Interviewer: The target is the Stage 0 sporulation protein A homolog from the Terrabacteria group.

Target sequence: MQYTILIVDDEPDLVRMLSDHFSMLGYLTLTAGNYDEAVRQAERLPDLIVLDVSMPGKDGLEVCRAIRDFVPCPILFLTARVEDADKLRGFAAGGDDYVAKPFSIDELEARVAAHIRRETRAQRATRVHFSGDVTIDYGARAVFVRGEPLPLAKKEFEIVEFLSNHRGQVFDKERIYERLWGYESEGSSAVVAEHIKRIRSKLEKAGADRQIETIWGVGYRWKR

Starting binder: RPRFSPAEMIAILERLIAFYARLLRRHRNEARRNGPDPETRRAIAIYGYTLASLKRRRRAVLAR

Predicted starting complex, target first:
Amino acid sequence: MQYTILIVDDEPDLVRMLSDHFSMLGYLTLTAGNYDEAVRQAERLPDLIVLDVSMPGKDGLEVCRAIRDFVPCPILFLTARVEDADKLRGFAAGGDDYVAKPFSIDELEARVAAHIRRETRAQRATRVHFSGDVTIDYGARAVFVRGEPLPLAKKEFEIVEFLSNHRGQVFDKERIYERLWGYESEGSSAVVAEHIKRIRSKLEKAGADRQIETIWGVGYRWKR
Amino acid sequence: RPRFSPAEMIAILERLIAFYARLLRRHRNEARRNGPDPETRRAIAIYGYTLASLKRRRRAVLAR
Repeated sequence: MQYTILIVDDEPDLVRMLSDHFSMLGYLTLTAGNYDEAVRQAERLPDLIVLDVSMPGKDGLEVCRAIRDFVPCPILFLTARVEDADKLRGFAAGGDDYVAKPFSIDELEARVAAHIRRETRAQRATRVHFSGDVTIDYGARAVFVRGEPLPLAKKEFEIVEFLSNHRGQVFDKERIYERLWGYESEGSSAVVAEHIKRIRSKLEKAGADRQIETIWGVGYRWKR
Repeated sequence: RPRFSPAEMIAILERLIAFYARLLRRHRNEARRNGPDPETRRAIAIYGYTLASLKRRRRAVLAR
């Protein structure tokens, strides 16, 4: 079955880029550059709508209000600011989602696919996290600093993955060691501190801001 | 609906790469001039990652 995506954004180059991308992936695409076009195209009942919130004139929230009652498909909102997500909750149905601008085409692609197939994120580890200068691609098991690859050893990436998936939570060396080396390992939790030192050194040499914090007497956390 | 040839897919990927490369250059230049703020840092990270990802996709198509 072939799915139709309606793309609504007032930037023509962005609309063309997204349309080309999703068409290459096998979707049918409909496009709209303004409110009137968006409402008209929505009448064709696409399987998903990518909807820019910030458009001149009548914005994406007004589009959503106009079409919500007759369009049963998920709406994926593109928003310029994370704080606008709270406003979107007042308009969103249970299956809707949002992506902040600027966005990675890989992130948008993954969310579109998940909503169309009604699959959970757990069955695919392609999630990407952006933390200041650092980008973590959990699916590719790779880290980037300001867009450039940062080589990490296997255990170094596993520590980054674990801490960044529990941002702001503090873990002592023993807890980290047990989680990543296992309960039956005969080594010492001191190896955790050595790995974190190597991770910090690599991030610093790449010019990244501080990501892993030491909470003296307690443990380590990925910054909030 | 027509399937895209490898040449057509390369053309699309090159437009995507050019789009993100332009954005990355613009934000890197802004950071050099004015010092990076959190939003500029985030944009640079996202555009750089995306650009690298698109180049990998292009290589995969070329290898066919």

Designer: Every structure and outcome here is a computed prediction, plausible but untested by experiment.

Interviewer: Would changing the binder's isoleucine 12 to leucine tighten or loosen its grip on the target?

Designer: Loosen it greatly, the model predicts. Ile12, in the first helix, rests against the target's Asp20 and Met24, and with leucine the binder has no reliable placement. Both are equally large and nonpolar, so the branching probably matters.

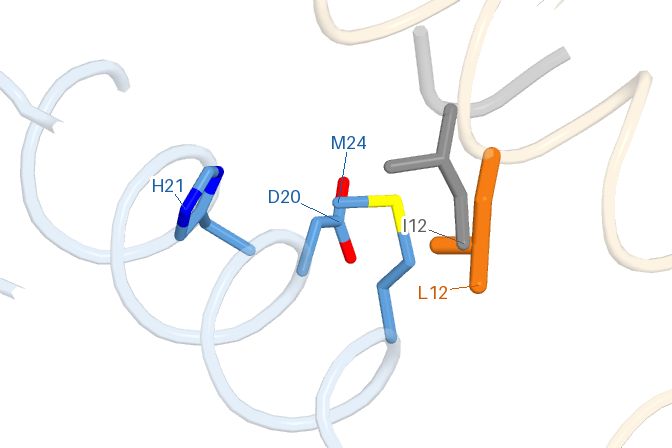
Isoleucine 12 to leucine near the target's Asp20, His21 and Met24, with the old side chain gray, the new one orange and target residues blue. These views use one predicted model apiece and draw its polar contacts as dashes; the discussion ignores those that don't recur across predictions.

Interviewer: If the binder carried phenylalanine 4 to tyrosine and phenylalanine 19 to methionine, would binding get stronger?

Designer: No, it is expected to weaken sharply. Phe4, in a loop, touches the target's Ser23 and Met24, while Phe19 covers its Asp13, Leu14 and Met17. This candidate's position is uncertain. The added hydroxyl, the lost ring or both could be responsible.

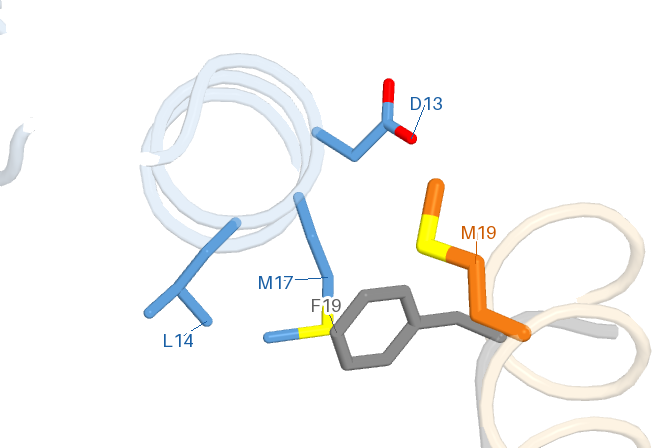
Phenylalanine 19 to methionine, overlaid on the earlier pose, beside the target's Asp13, Leu14 and Met17.

Interviewer: Tighter or looser binding after tyrosine 49 to glutamine?

Designer: Looser, by prediction. Tyr49, in the second helix, spreads across the target's Ser104, Asp106, Val128, Thr135 and Phe144 and hydrogen bonds to its Asp137. Glutamine yields no dependable arrangement, perhaps because it lacks the ring's broad surface.

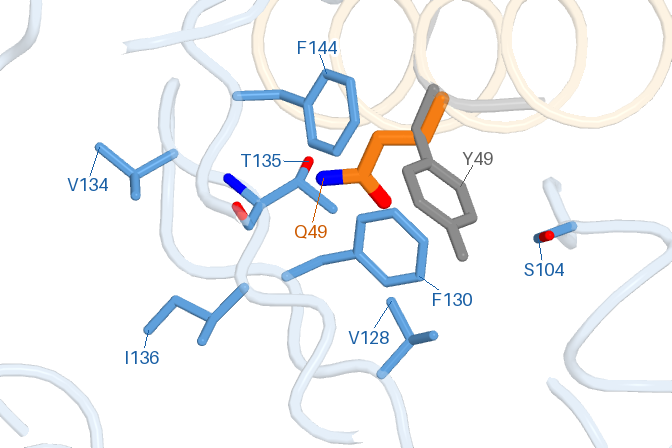
Tyrosine 49 to glutamine, overlaid on the earlier pose, near the target's Ser104, Val128, Thr135 and Phe144.

Interviewer: Would arginine 15 to threonine tighten or loosen the grip?

Designer: Likely neither, in the model. The binder's Arg15 forms a salt bridge with the target's Asp20 but also sits near its like-charged Arg16. Threonine makes no lasting contact, and the binder shifts. Losing an attraction and a repulsion may even out. The starting binder remains the best design so far.

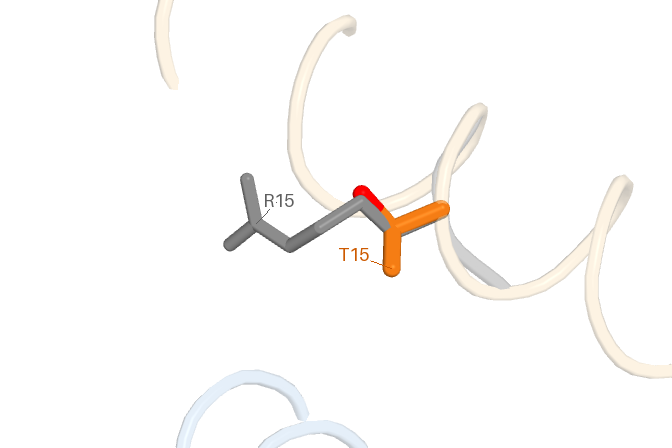
Arginine 15 to threonine, with the old binder overlaid on the new pose and no target residue close enough to draw.

Interviewer: With arginine 57 to glutamine, would binding get stronger?

Designer: No, predicted binding falls steeply. Arg57, in the second helix, forms salt bridges with the target's Asp106 and Glu109. With neutral glutamine the model cannot settle on a placement, suggesting that this acidic patch needs a positive partner.

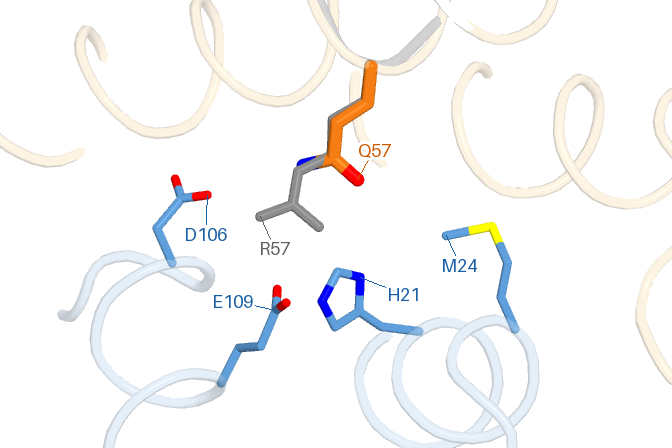
Arginine 57 to glutamine, overlaid on the earlier pose, near the target's Asp106 and Glu109.

Interviewer: Tighter or looser after leucine 13 to aspartate?

Designer: Much looser, as modelled. The binder's Leu13 joins its Phe4, Met9 and Ile12 around the target's Met24. Aspartate leaves the docking unresolved, probably because burying a charge in that greasy cluster is costly.

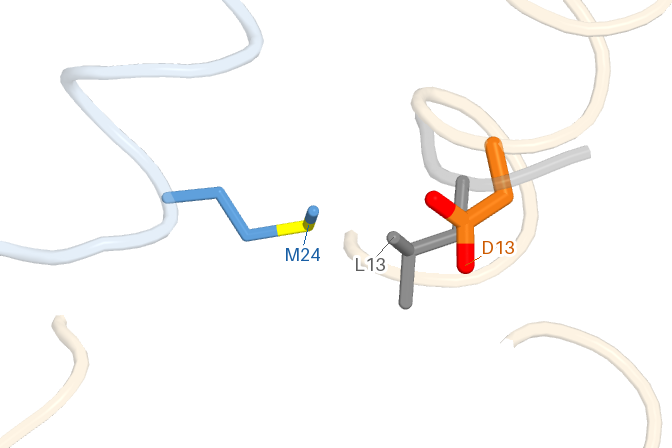
Leucine 13 to aspartate beside the target's Met24.

Interviewer: What would threonine 50 to asparagine do to the grip?

Designer: Tighten it greatly, the prediction says. Thr50, in the second helix, hydrogen bonds to the target's Ser104. Asparagine keeps threonine's contact with Ser104 and Ile105 but bonds instead to the backbone of Phe103 and Ile105. Its amide can both donate and accept hydrogen bonds, which probably suits this stretch of backbone.

Elsewhere, the binder's Tyr49 gains a hydrogen bond to the target's Asp106 and Leu16 reaches Met24, while Ile46 leaves Ser104. This becomes the best design so far.

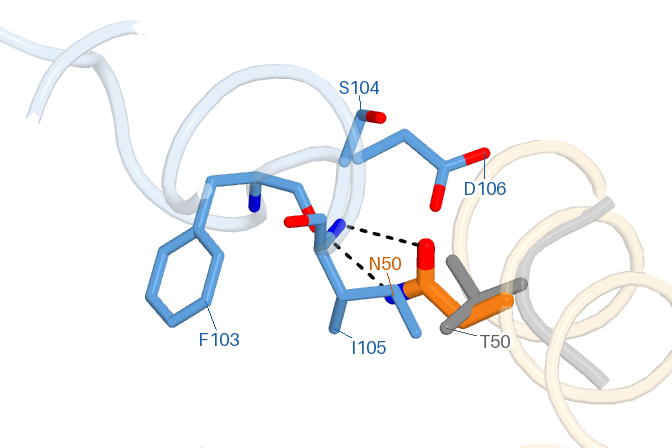
Threonine 50 to asparagine beside the target's Phe103, Ser104, Ile105 and Asp106.

Interviewer: If that design carried leucine 16 to isoleucine, would binding get stronger?

Designer: Yes, it is predicted to strengthen. Leu16 touches the target's Met17, His21 and Met24, and isoleucine trades Met24 for Asp20. The binder's Arg3 also gains a hydrogen bond to the backbone of the target's Tyr27. Branching nearer the main chain may fit this helical face better. The replacement is carried forward.

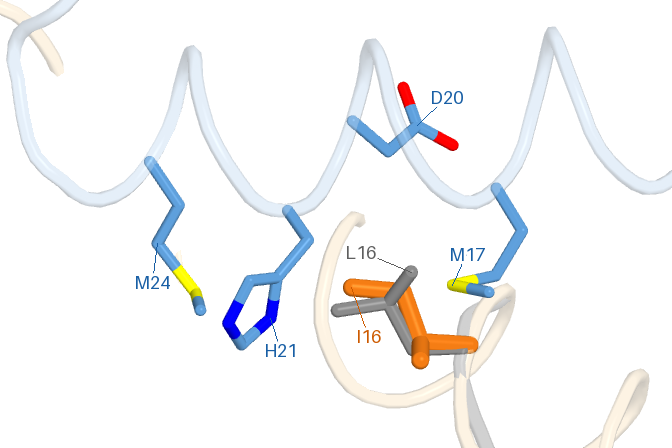
Leucine 16 to isoleucine, with the old binder overlaid on the new pose, near the target's Met17, Asp20, His21 and Met24.

Interviewer: Tighter or looser after asparagine 50 to valine?

Designer: Far looser, by prediction, with no trustworthy bound position. Valine's side chain cannot reproduce asparagine's hydrogen bonds to the target's Phe103 and Ile105, and presumably leaves those backbone groups without a partner.

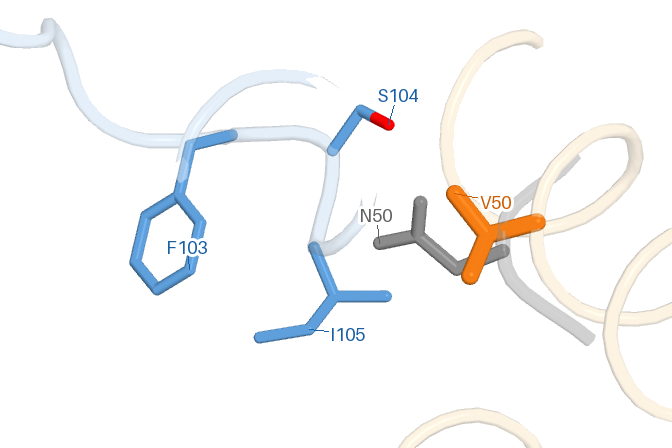
Asparagine 50 to valine beside the target's Phe103, Ser104 and Ile105.

Interviewer: Would tyrosine 20 to phenylalanine tighten or loosen the grip?

Designer: The model suggests neither. Both rings lie against the target's Met17. The binder's Tyr20 originally bonded to the target's Phe103 backbone, but that bond is already absent, so the hydroxyl seems dispensable. Arg3 also loses its bond to the target's Tyr27. This candidate is not kept.

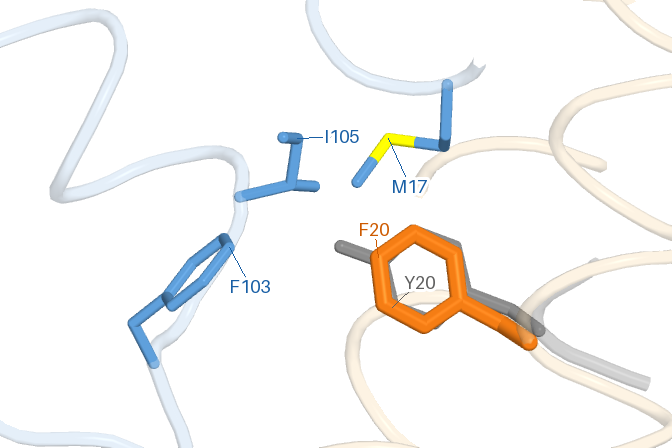
Tyrosine 20 to phenylalanine near the target's Met17, Phe103 and Ile105.

Interviewer: If the binder carried both tyrosine 20 to phenylalanine and leucine 54 to methionine, would binding get stronger?

Designer: Yes, the computed binding improves. Phe20 keeps the contact with the target's Met17. In the second helix, Leu54 only grazes the target's His21, whereas the longer, flexible methionine settles against it. Since Phe20 alone changes little, Met54 probably supplies the gain. Both enter the best design so far.

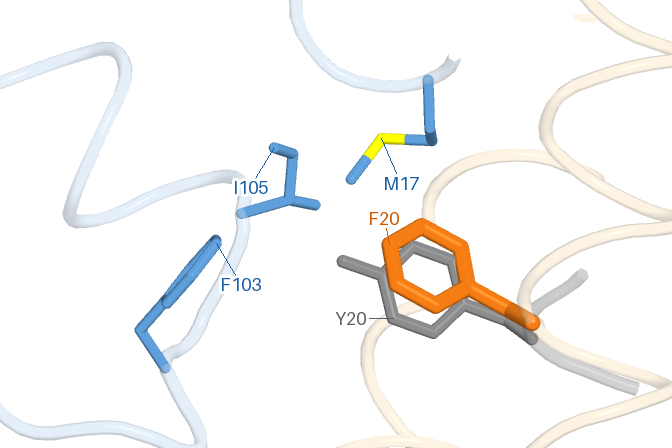
Tyrosine 20 to phenylalanine, one of this candidate's replacements, near the target's Met17, Phe103 and Ile105.

Interviewer: Tighter or looser after asparagine 50 to phenylalanine?

Designer: Much looser is the prediction, and no clear complex emerges. Like valine, phenylalanine lacks the amide that engages the target's Phe103 and Ile105 backbone. Extra bulk seems no substitute.

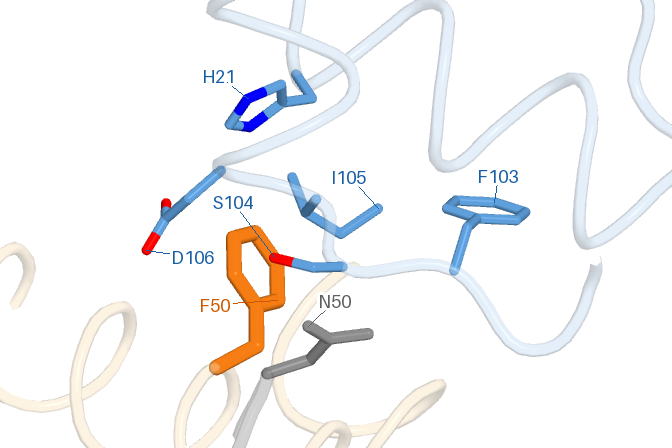
Asparagine 50 to phenylalanine near the target's Phe103, Ser104 and Ile105.

Interviewer: Would arginine 15 to glutamine tighten or loosen the grip?

Designer: Loosen it, as modelled. The salt bridge to the target's Asp20 gives way to a glancing touch. Threonine was tolerated here, but in an earlier design and with a shifted pose, so the bridge's value may depend on its surroundings.

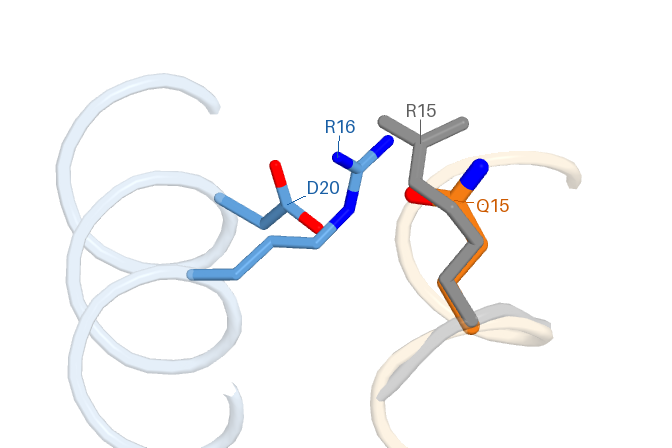
Arginine 15 to glutamine near the target's Arg16 and Asp20.

Interviewer: With alanine 43 to leucine and asparagine 50 to leucine, would binding get stronger?

Designer: No, it is expected to weaken greatly. The binder's Ala43 only brushes the target's Pro102, while Asn50 makes the backbone bonds. With both leucines, the placement becomes doubtful. That fits the other nonpolar replacements at position 50, though Leu43 may contribute.

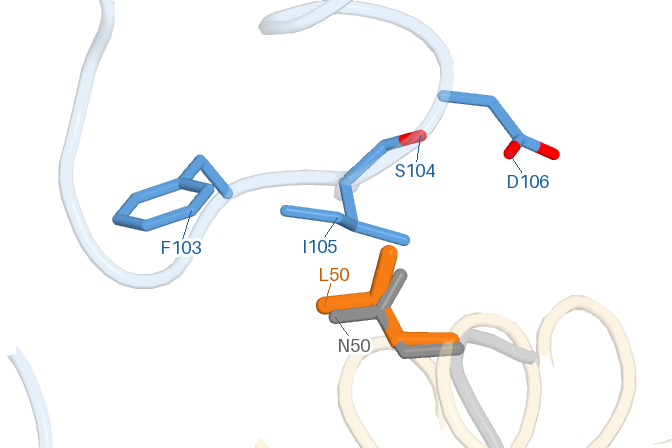
Asparagine 50 to leucine, overlaid on the earlier pose, beside the target's Phe103, Ser104, Ile105 and Asp106.

Interviewer: Tighter or looser after arginine 22 to lysine and arginine 57 to leucine?

Designer: Far looser, the model indicates. Either residue at binder position 22 just skims the target's Asp13. Leu57 gives up the salt bridges to Asp106 and Glu109 for faint contact with Met24, and the binder's Tyr49 and Ser53 lose contacts with Asp106. Given the earlier glutamine result, the lost charge at 57 is the likelier cause, though this pair cannot prove it.

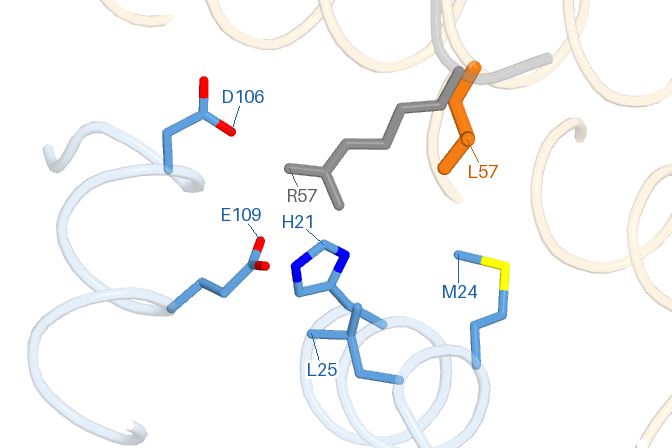
Arginine 57 to leucine near the target's Met24, Asp106 and Glu109.

Interviewer: Which design comes out best overall?

Designer: The one combining threonine 50 to asparagine, leucine 16 to isoleucine, tyrosine 20 to phenylalanine and leucine 54 to methionine. It has a confidently modelled interface and is predicted to bind far better than the start.

Final binder: RPRFSPAEMIAILERIIAFFARLLRRHRNEARRNGPDPETRRAIAIYGYNLASMKRRRRAVLAR

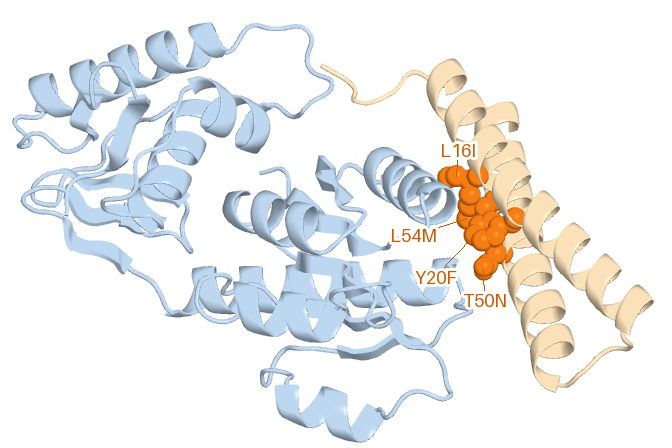
The final complex, with the target pale blue, the binder pale orange and side chains that differ from the start as orange spheres.

Interviewer: What does this target want from a binder?

Designer: The predictions favor well-fitted nonpolar side chains along the target's helical face from Leu14 to Met24: isoleucine at binder positions 12 and 16, leucine at 13, an aromatic ring at 20 and probably methionine at 54. Phe4 and Phe19 seem worth keeping, though they were only changed together, and Arg15 appears useful opposite the target's Asp20.

From the target's Phe103 to Glu109, they favor polar partners: the binder's Asn50 for the backbone, with Tyr49, Ser53 and Arg57 around Asp106, and Arg57 also reaching Glu109. They disfavor nonpolar side chains at 50, neutral ones at 57, glutamine at 49 and a negative charge beside the target's Met24. Even swapping isoleucine and leucine can help at one position and hurt at another.